Redesigning a minibinder against the RelE toxin

The target is the mRNA-degrading endonuclease RelE, the toxin of the RelBE toxin-antitoxin system, from Balneolaceae.

Target sequence: MKIIYAISFKKDLSKINDRNTRQQIKRAIQKAKKVDDFKKITNIKSIKGEKNAFRLRAGDYRIGLYLHEDTLELVRVAHRKDIYRLFP

Starting minibinder sequence: EVTVDVTVTEENGVYTVTVTFRYGDIVRNVTTVVPDDDVPDLAVKEENFKALVMKDEDDPNLIRIVLKQKTDDGEIVVDVTYDLETNTYTVDVQ

The two are predicted to dock like this:
Amino acid sequence: MKIIYAISFKKDLSKINDRNTRQQIKRAIQKAKKVDDFKKITNIKSIKGEKNAFRLRAGDYRIGLYLHEDTLELVRVAHRKDIYRLFP
Amino acid sequence: EVTVDVTVTEENGVYTVTVTFRYGDIVRNVTTVVPDDDVPDLAVKEENFKALVMKDEDDPNLIRIVLKQKTDDGEIVVDVTYDLETNTYTVDVQ
């Protein structure tokens, strides 16, 4: 899958300093990158009521994203307690 | 300045949450069915107001409601956690 990183995602990520957390986020993105079909992505759930909106699990963190044909736009990343204040 | 009132009713295993949000002249009443899983539901989507409802990922007795209200001075975020076992809730306003 192709990946686009929104400015908001890069800003969110810059605030996360824990090495283990950053590695878990990186691994989740790399796993999504390596598959050729969105349906093969594991640990992902839709957001009801928001077209093409999904959240991807990375340990205790969540990545808010939109699906555009064959591209994942990563918009926000935060702890699972905080992600829904930011996304969608 | 911000007030939030939450009630939950139950009928045949289906929970309905009612949230009243007040900020100055802005009054929002949200009534919606609580999802029976942890999949978030954007129950209200308006130009200046959103309401998201879900069960907690780890504890099915916790309902989470997130309200976002746009104002001239920015966005107010209200984050409610309602405990179905105790019928108590917490409110975090940002």

The structures and binding outcomes here are all predictions, with no experimental measurements behind them.

Is the combination of D38E, L52F and E57M an upgrade on the starting binder? No, it is predicted to be a large downgrade. In the parent, D38 forms a salt bridge with target K45, L52 rests against target Y84, and E57 pairs with target R55, R57 and R62. The new design has no reliable placement on RelE. Removing the acid from that arginine cluster is a plausible cause, though any of the substitutions could contribute.

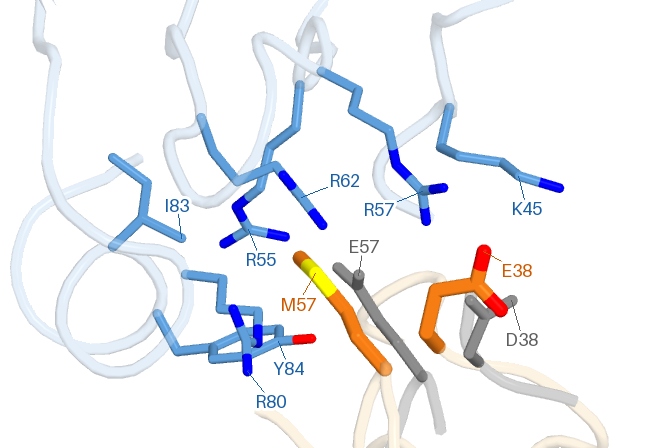
E57M and D38E near target K45, R55, R57 and R62, with old side chains in gray, new ones in orange and target residues in blue. Here and below, any dashes link polar atoms that lie close in one sampled model; only those that persist from model to model count as bonds in the text.

Does R64K strengthen, weaken or preserve binding? It weakens it, by this estimate. From strand 6 of the binder, R64 lies against target K81 and donates a hydrogen bond to its backbone, despite the like charge of target R85 nearby. Lysine makes no lasting contact. Since both side chains are positive, the difference probably lies in arginine's longer reach and broader hydrogen-bonding tip.

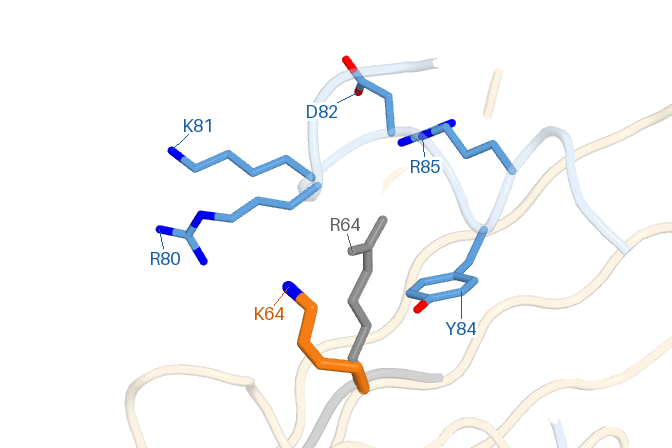
R64K beside target K81, Y84 and R85.

Do E57R, D58E and R64Q improve the binder's affinity? No, predicted affinity drops sharply. The parent's loop residues E57 and D58 pair with the target's arginine cluster and its R80, respectively, while binder R64 holds the backbone of target K81. With all of them changed, no dependable binding mode emerges. Placing an arginine among arginines probably causes repulsion, but that effect is not tested separately.

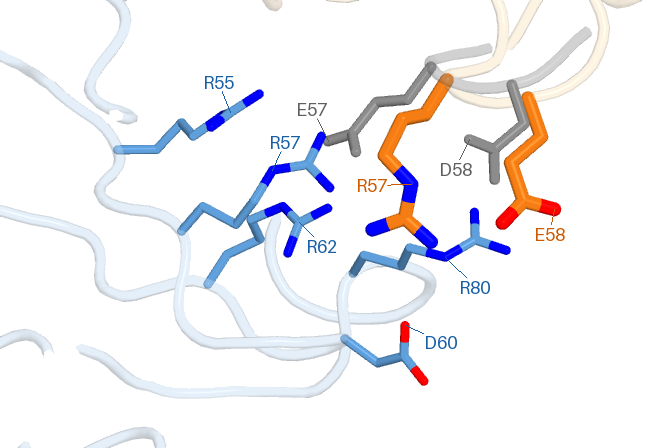
E57R and D58E, overlaid on the parent's pose, near target R55, R57, R62 and R80.

Are D38G, V39S and K68F an upgrade? No, the prediction is more of a sidegrade, and the parent stays. G38 gives up the salt bridge to target K45, S39 lies against target K48 as valine did, and F68 loses lysine's hydrogen bond to the backbone of target P88. Elsewhere, binder D37 gains a salt bridge with target K48 and binder E57 a hydrogen bond to target Y84, which may offset the losses.

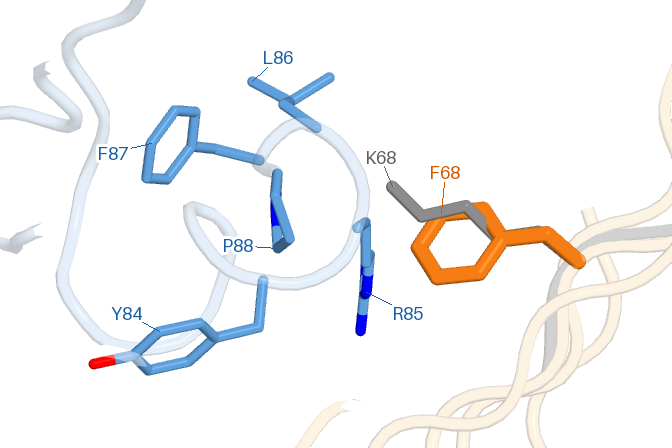
K68F alongside target residues Y84 through P88.

Is binding stronger, weaker or unchanged with P40D? Much weaker, by this estimate. P40 sits in a binder loop, nestled against target I47 and Y84, and shares a backbone hydrogen bond with target K48. The aspartate design cannot be placed with any certainty. A charge is probably unwelcome on this hydrophobic patch, and losing proline's rigid ring may also loosen the backbone pairing.

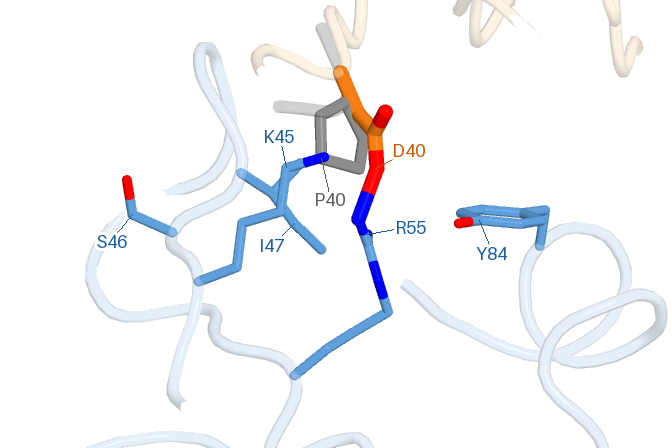
P40D near target S46, I47 and Y84.

Do M54F, E57D and K68F improve affinity? No, modelled affinity drops. In the parent, M54 on strand 5 rests against target Y84, E57 pairs with the target's arginine cluster, and K68 on strand 6 reaches the backbone of target P88. The new design sits differently on RelE: F54 has no regular partner, D57 forms a salt bridge with target K33, and F68 lies against target K10, K11 and S14. Aspartate may be too short to hold the original arginines, but with the whole binder moved, no single substitution can be blamed.

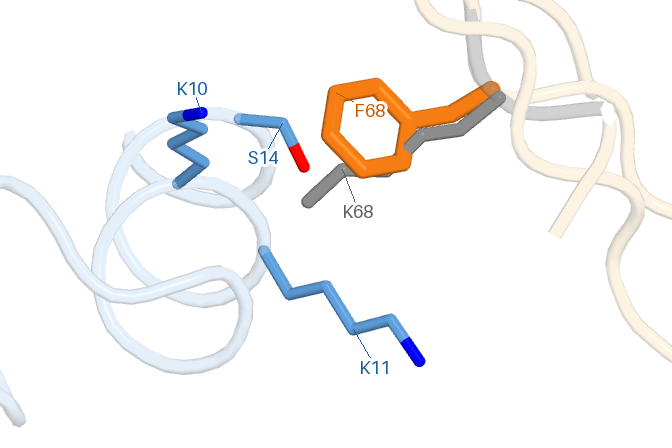
K68F near target K10, K11 and S14, with the parent overlaid on the new design's pose.

Is K45E in the binder an upgrade? No, it is a predicted downgrade. The binder's K45, on strand 4, forms a salt bridge with target E50, an acidic spot in a largely basic site. Glutamate puts a negative charge next to that acid, so the likely explanation is that an attraction has become a repulsion.

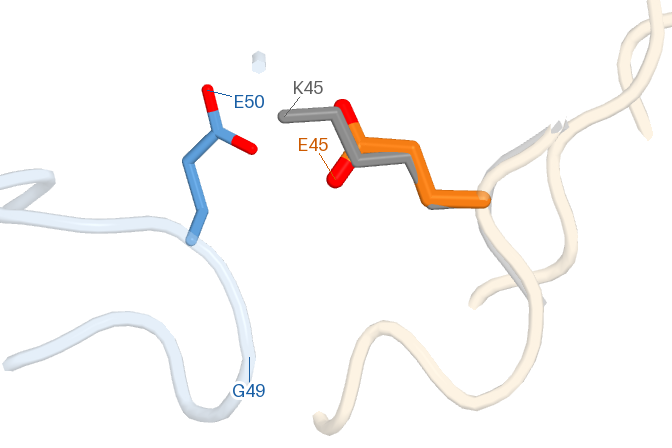
Binder substitution K45E beside target G49 and E50.

Would D37E, D38V and D92S strengthen binding, weaken it or leave it intact? They weaken it greatly, by this estimate. In the parent's loop, D37 only grazes target K48 while D38 pairs with target K45, and on strand 8 D92 pairs with target R85. The design finds no convincing position on the target. Losing acids that face a basic surface may be responsible, although D38 was dispensable in the earlier glycine design, and the individual effects cannot be separated.

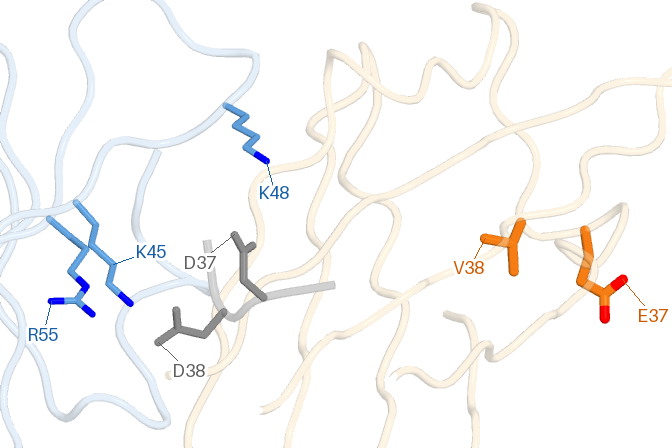
D38V and D37E, overlaid on the parent's pose, near target K45, K48 and R55.

Does affinity improve with E57Q? No, computed affinity drops sharply. Glutamine is nearly the same size and shape as glutamate, but it cannot form E57's salt bridges with target R55, R57 and R62, and the modelled complex becomes unreliable. Because the substitution comes alone, it is good evidence that the negative charge matters at this loop position.

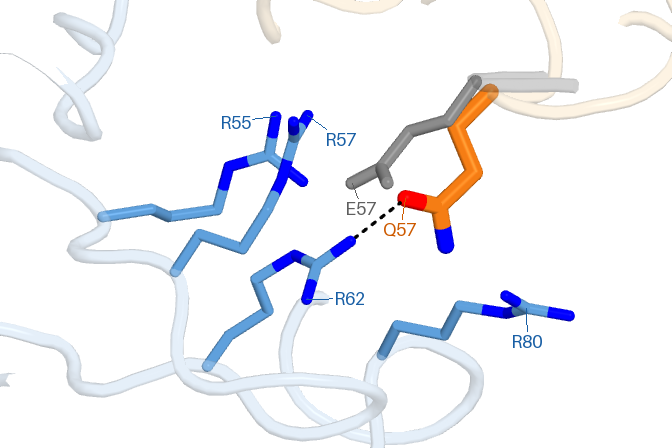
E57Q among target R55, R57, R62 and R80.

Is L52V an upgrade? No, the prediction is a downgrade. L52, on binder strand 5, leans on the ring of target Y84, whereas the shorter valine touches target P88 instead. Binder E57 gains a salt bridge to target R80 and binder V66 a contact with target R85, but these apparently do not make up for leucine's fit against the tyrosine.

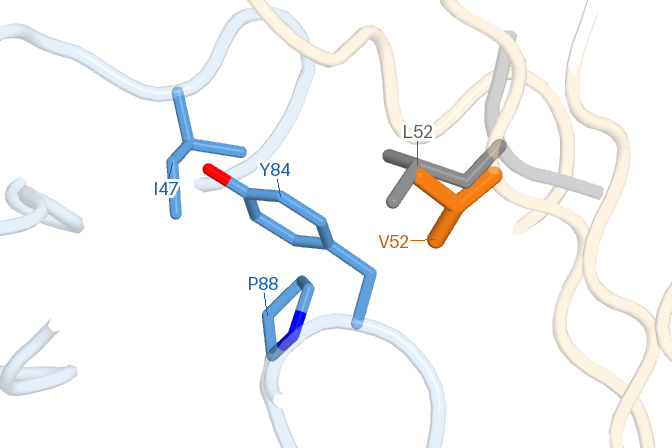
L52V near target I47, Y84 and P88.

Does V39S on its own strengthen, weaken or preserve binding? It strengthens it, by this estimate, and this design becomes the parent. The loop valine lay against target K48, while serine only brushes target K45 and K48. Binder E57 also gains a contact with target R80 and loses its salt bridge to target R55. These contacts do not readily explain the gain, though a small polar residue may suit a loop beside charged lysines.

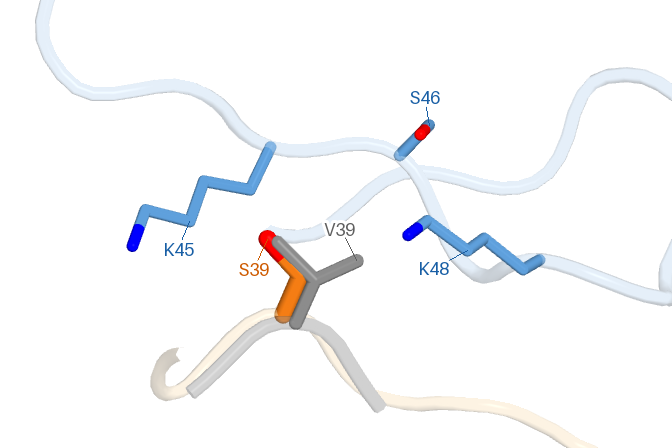
V39S beside target K45, S46 and K48.

Can D37E, R64I and D79H improve affinity? No, predicted affinity falls. Binder position 37 has no regular partner before or after. I64 loses arginine's hold on target K81, and H79, on strand 7, still touches target R85 but lacks aspartate's salt bridge. Either loss could matter, and a new hydrogen bond from binder K68 to the backbone of target R85 does not appear to compensate.

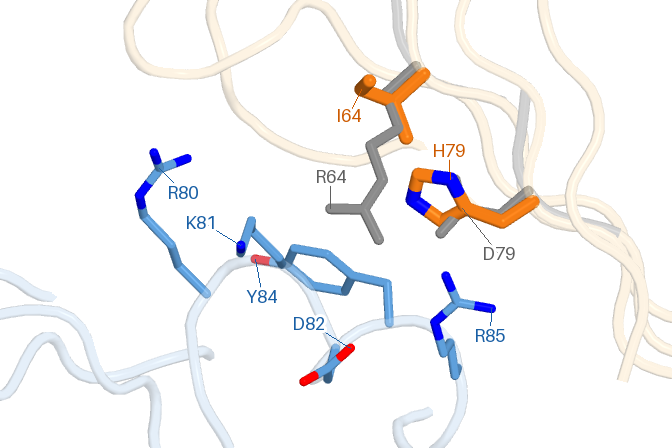
R64I and D79H near target K81, Y84 and R85.

Do L42S, L52R and D79N add up to an upgrade? No, they make a large predicted downgrade. The parent's L42 pairs its backbone with target K48 and touches target G49 and E50, while L52 meets target Y84 and D79 bridges to target R85. No trustworthy arrangement remains after the substitutions. Together they remove hydrophobic side chains and make the binder more positive, which probably suits this basic site poorly.

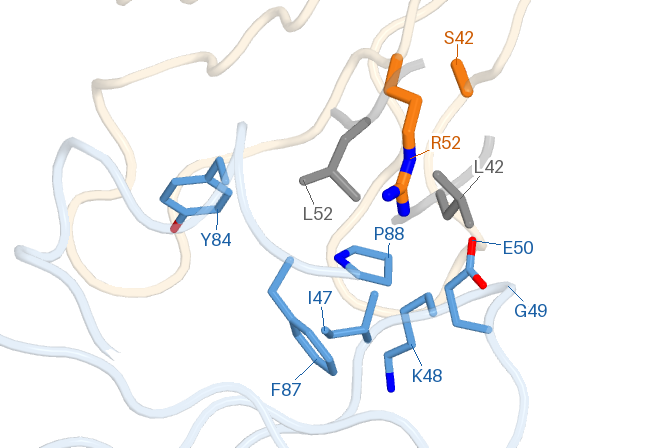
L52R and L42S near target K48, G49, E50 and Y84.

What is the best estimate for T20S, D38G and D41R: stronger, weaker or similar binding? Stronger, according to the prediction, and all of them join V39S in the new parent. Binder position 20 stays out of contact, G38 gives up salt bridges to target K45 and R55, and R41 lies against target K48 as aspartate did. Nearby, binder P35 now meets target K48, and binder D37 gains a salt bridge to that lysine and a backbone hydrogen bond to target K45. Glycine's flexibility may let the loop settle this way, though no substitution can be credited alone. The gain comes despite lost contacts from binder L42, E57 and K68 to target G49, R80 and P88, respectively.

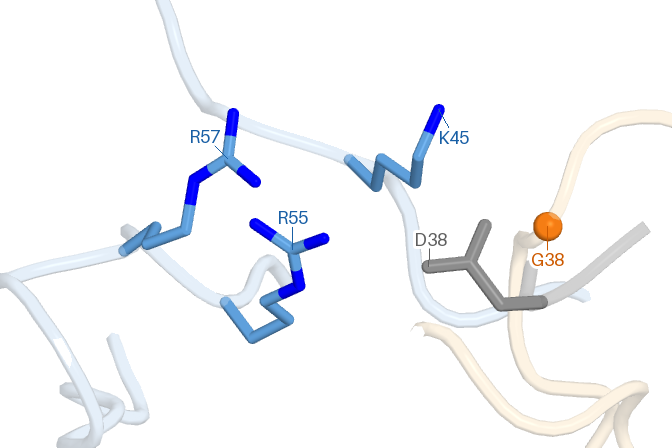
D38G near target K45, R55 and R57.

Does P60D raise the binder's affinity? No, expected affinity is steady, and the parent is kept. Neither proline nor aspartate at this binder loop position makes a persistent contact with RelE. Extra negative charge seems to do little when it has no partner.

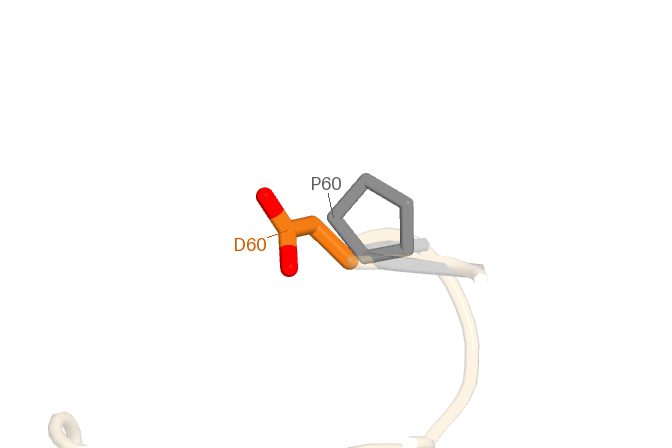
P60D, with no target residue close enough to be drawn.

Is K68P an upgrade? No, it is computed to be a large downgrade. In the current parent, K68 donates a hydrogen bond to the backbone of target R85. Proline loses that contact, the binder shifts, and its D79 and D92 lose their salt bridges to the same arginine. Phenylalanine was tolerated here in one combination, so the likelier problem is that proline, lacking a backbone NH, disrupts strand 6.

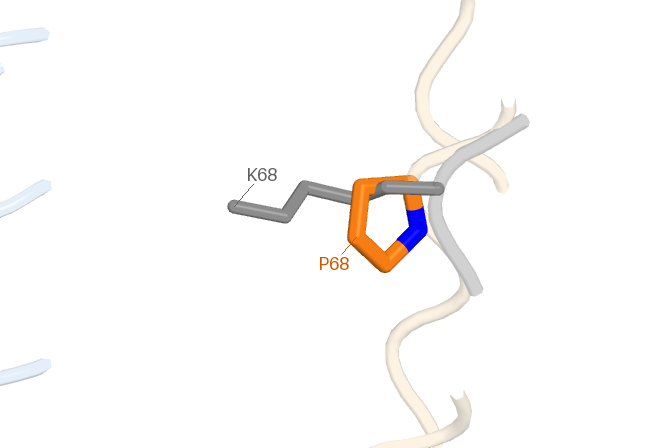
K68P, with the parent overlaid on the new design's pose and no target residue close enough to be drawn.

Is binding strengthened, weakened or preserved by L52Q, V66I and V77I? Weakened, by this estimate. Q52 still touches target Y84 and adds hydrogen bonds to the backbone of target Y84 and F87. I66 keeps valine's contact with target Y84 and also reaches target R85, while I77 largely loses its contact with that arginine. The new hydrogen bonds may not repay the cost of taking a polar amide out of water, but the contacts do not settle the cause.

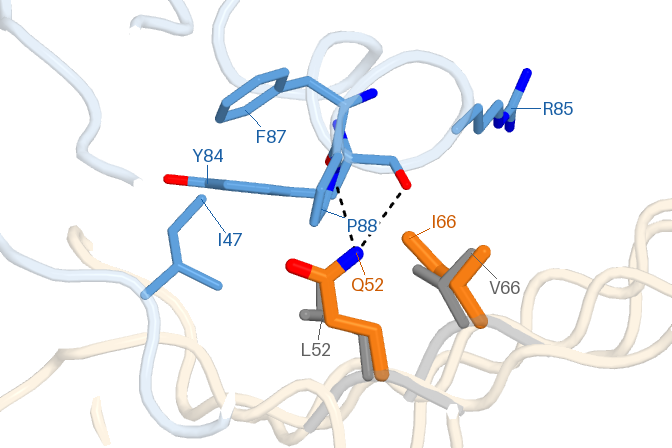
L52Q and V66I near target Y84, R85 and F87.

Does M54Y improve affinity? Yes, predicted affinity improves, and the substitution is carried forward. On binder strand 5, methionine and tyrosine both lie against target Y84, so no new partner explains the gain. A rigid aromatic ring may simply fit there better. The earlier design with phenylalanine here fared worse but also changed other positions, so it cannot show whether the hydroxyl matters.

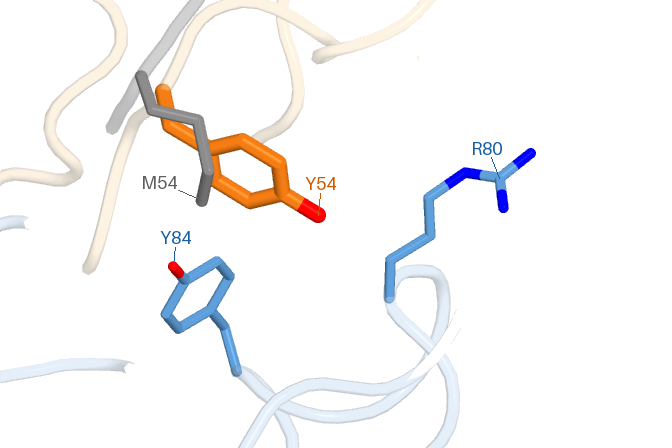
M54Y beside target R80 and Y84.

Is N29D an upgrade? No, it is predicted to be more of a sidegrade, and the substitution is not kept. Position 29, on binder strand 3, has no consistent contact with RelE as either residue. Elsewhere, binder V66 loses its contact with target R85, and binder R64 is no longer close to that like charge, with little apparent net effect.

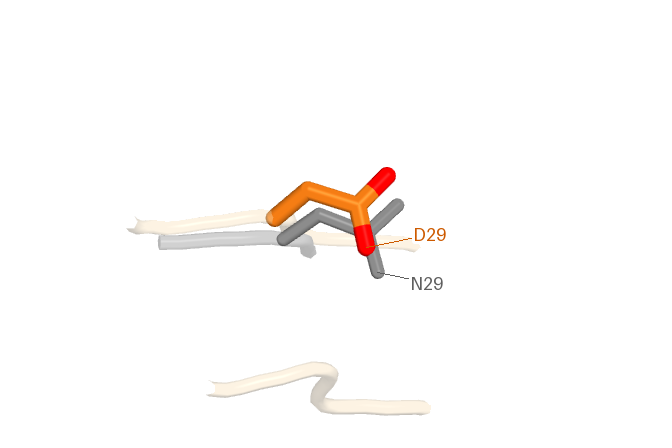
N29D, with no target residue near enough to be shown.

The best design overall carries T20S, D38G, V39S, D41R and M54Y. It is predicted to bind far better than the starting binder, and its interface is modelled with confidence.

Final sequence: EVTVDVTVTEENGVYTVTVSFRYGDIVRNVTTVVPDDGSPRLAVKEENFKALVYKDEDDPNLIRIVLKQKTDDGEIVVDVTYDLETNTYTVDVQ

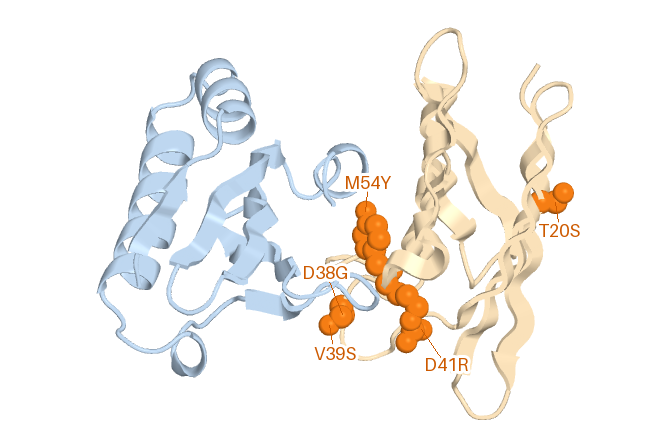
The whole final complex, with the target in pale blue, the binder in pale orange and side chains that differ from the start as orange spheres.

The predictions favor a binder that covers target I47 and Y84 with hydrophobic side chains and surrounds them with well-placed charges. At the center, that means proline at binder position 40, leucine at 52 and tyrosine at 54, with V66 alongside. Binder P40 and L42 pair their backbones with target K48. In the adjoining loop, serine is favored at 39, and the best design has glycine at 38, with D37 reaching target K45 and K48.

Around this center, the predictions favor glutamate at binder position 57 for target R55 and R62. The best design also keeps aspartates at 58 for target R80 and at 79 and 92 for target R85, although these are only ever changed in combinations. Positive residues have their places too: lysine at binder position 45 for target E50, and arginine at 64 for the backbone of target K81. The changes to avoid in the binder, by these predictions, are neutralizing E57, putting an acid at 40 or 45, shortening L52 or R64, and introducing proline into the strand at 68.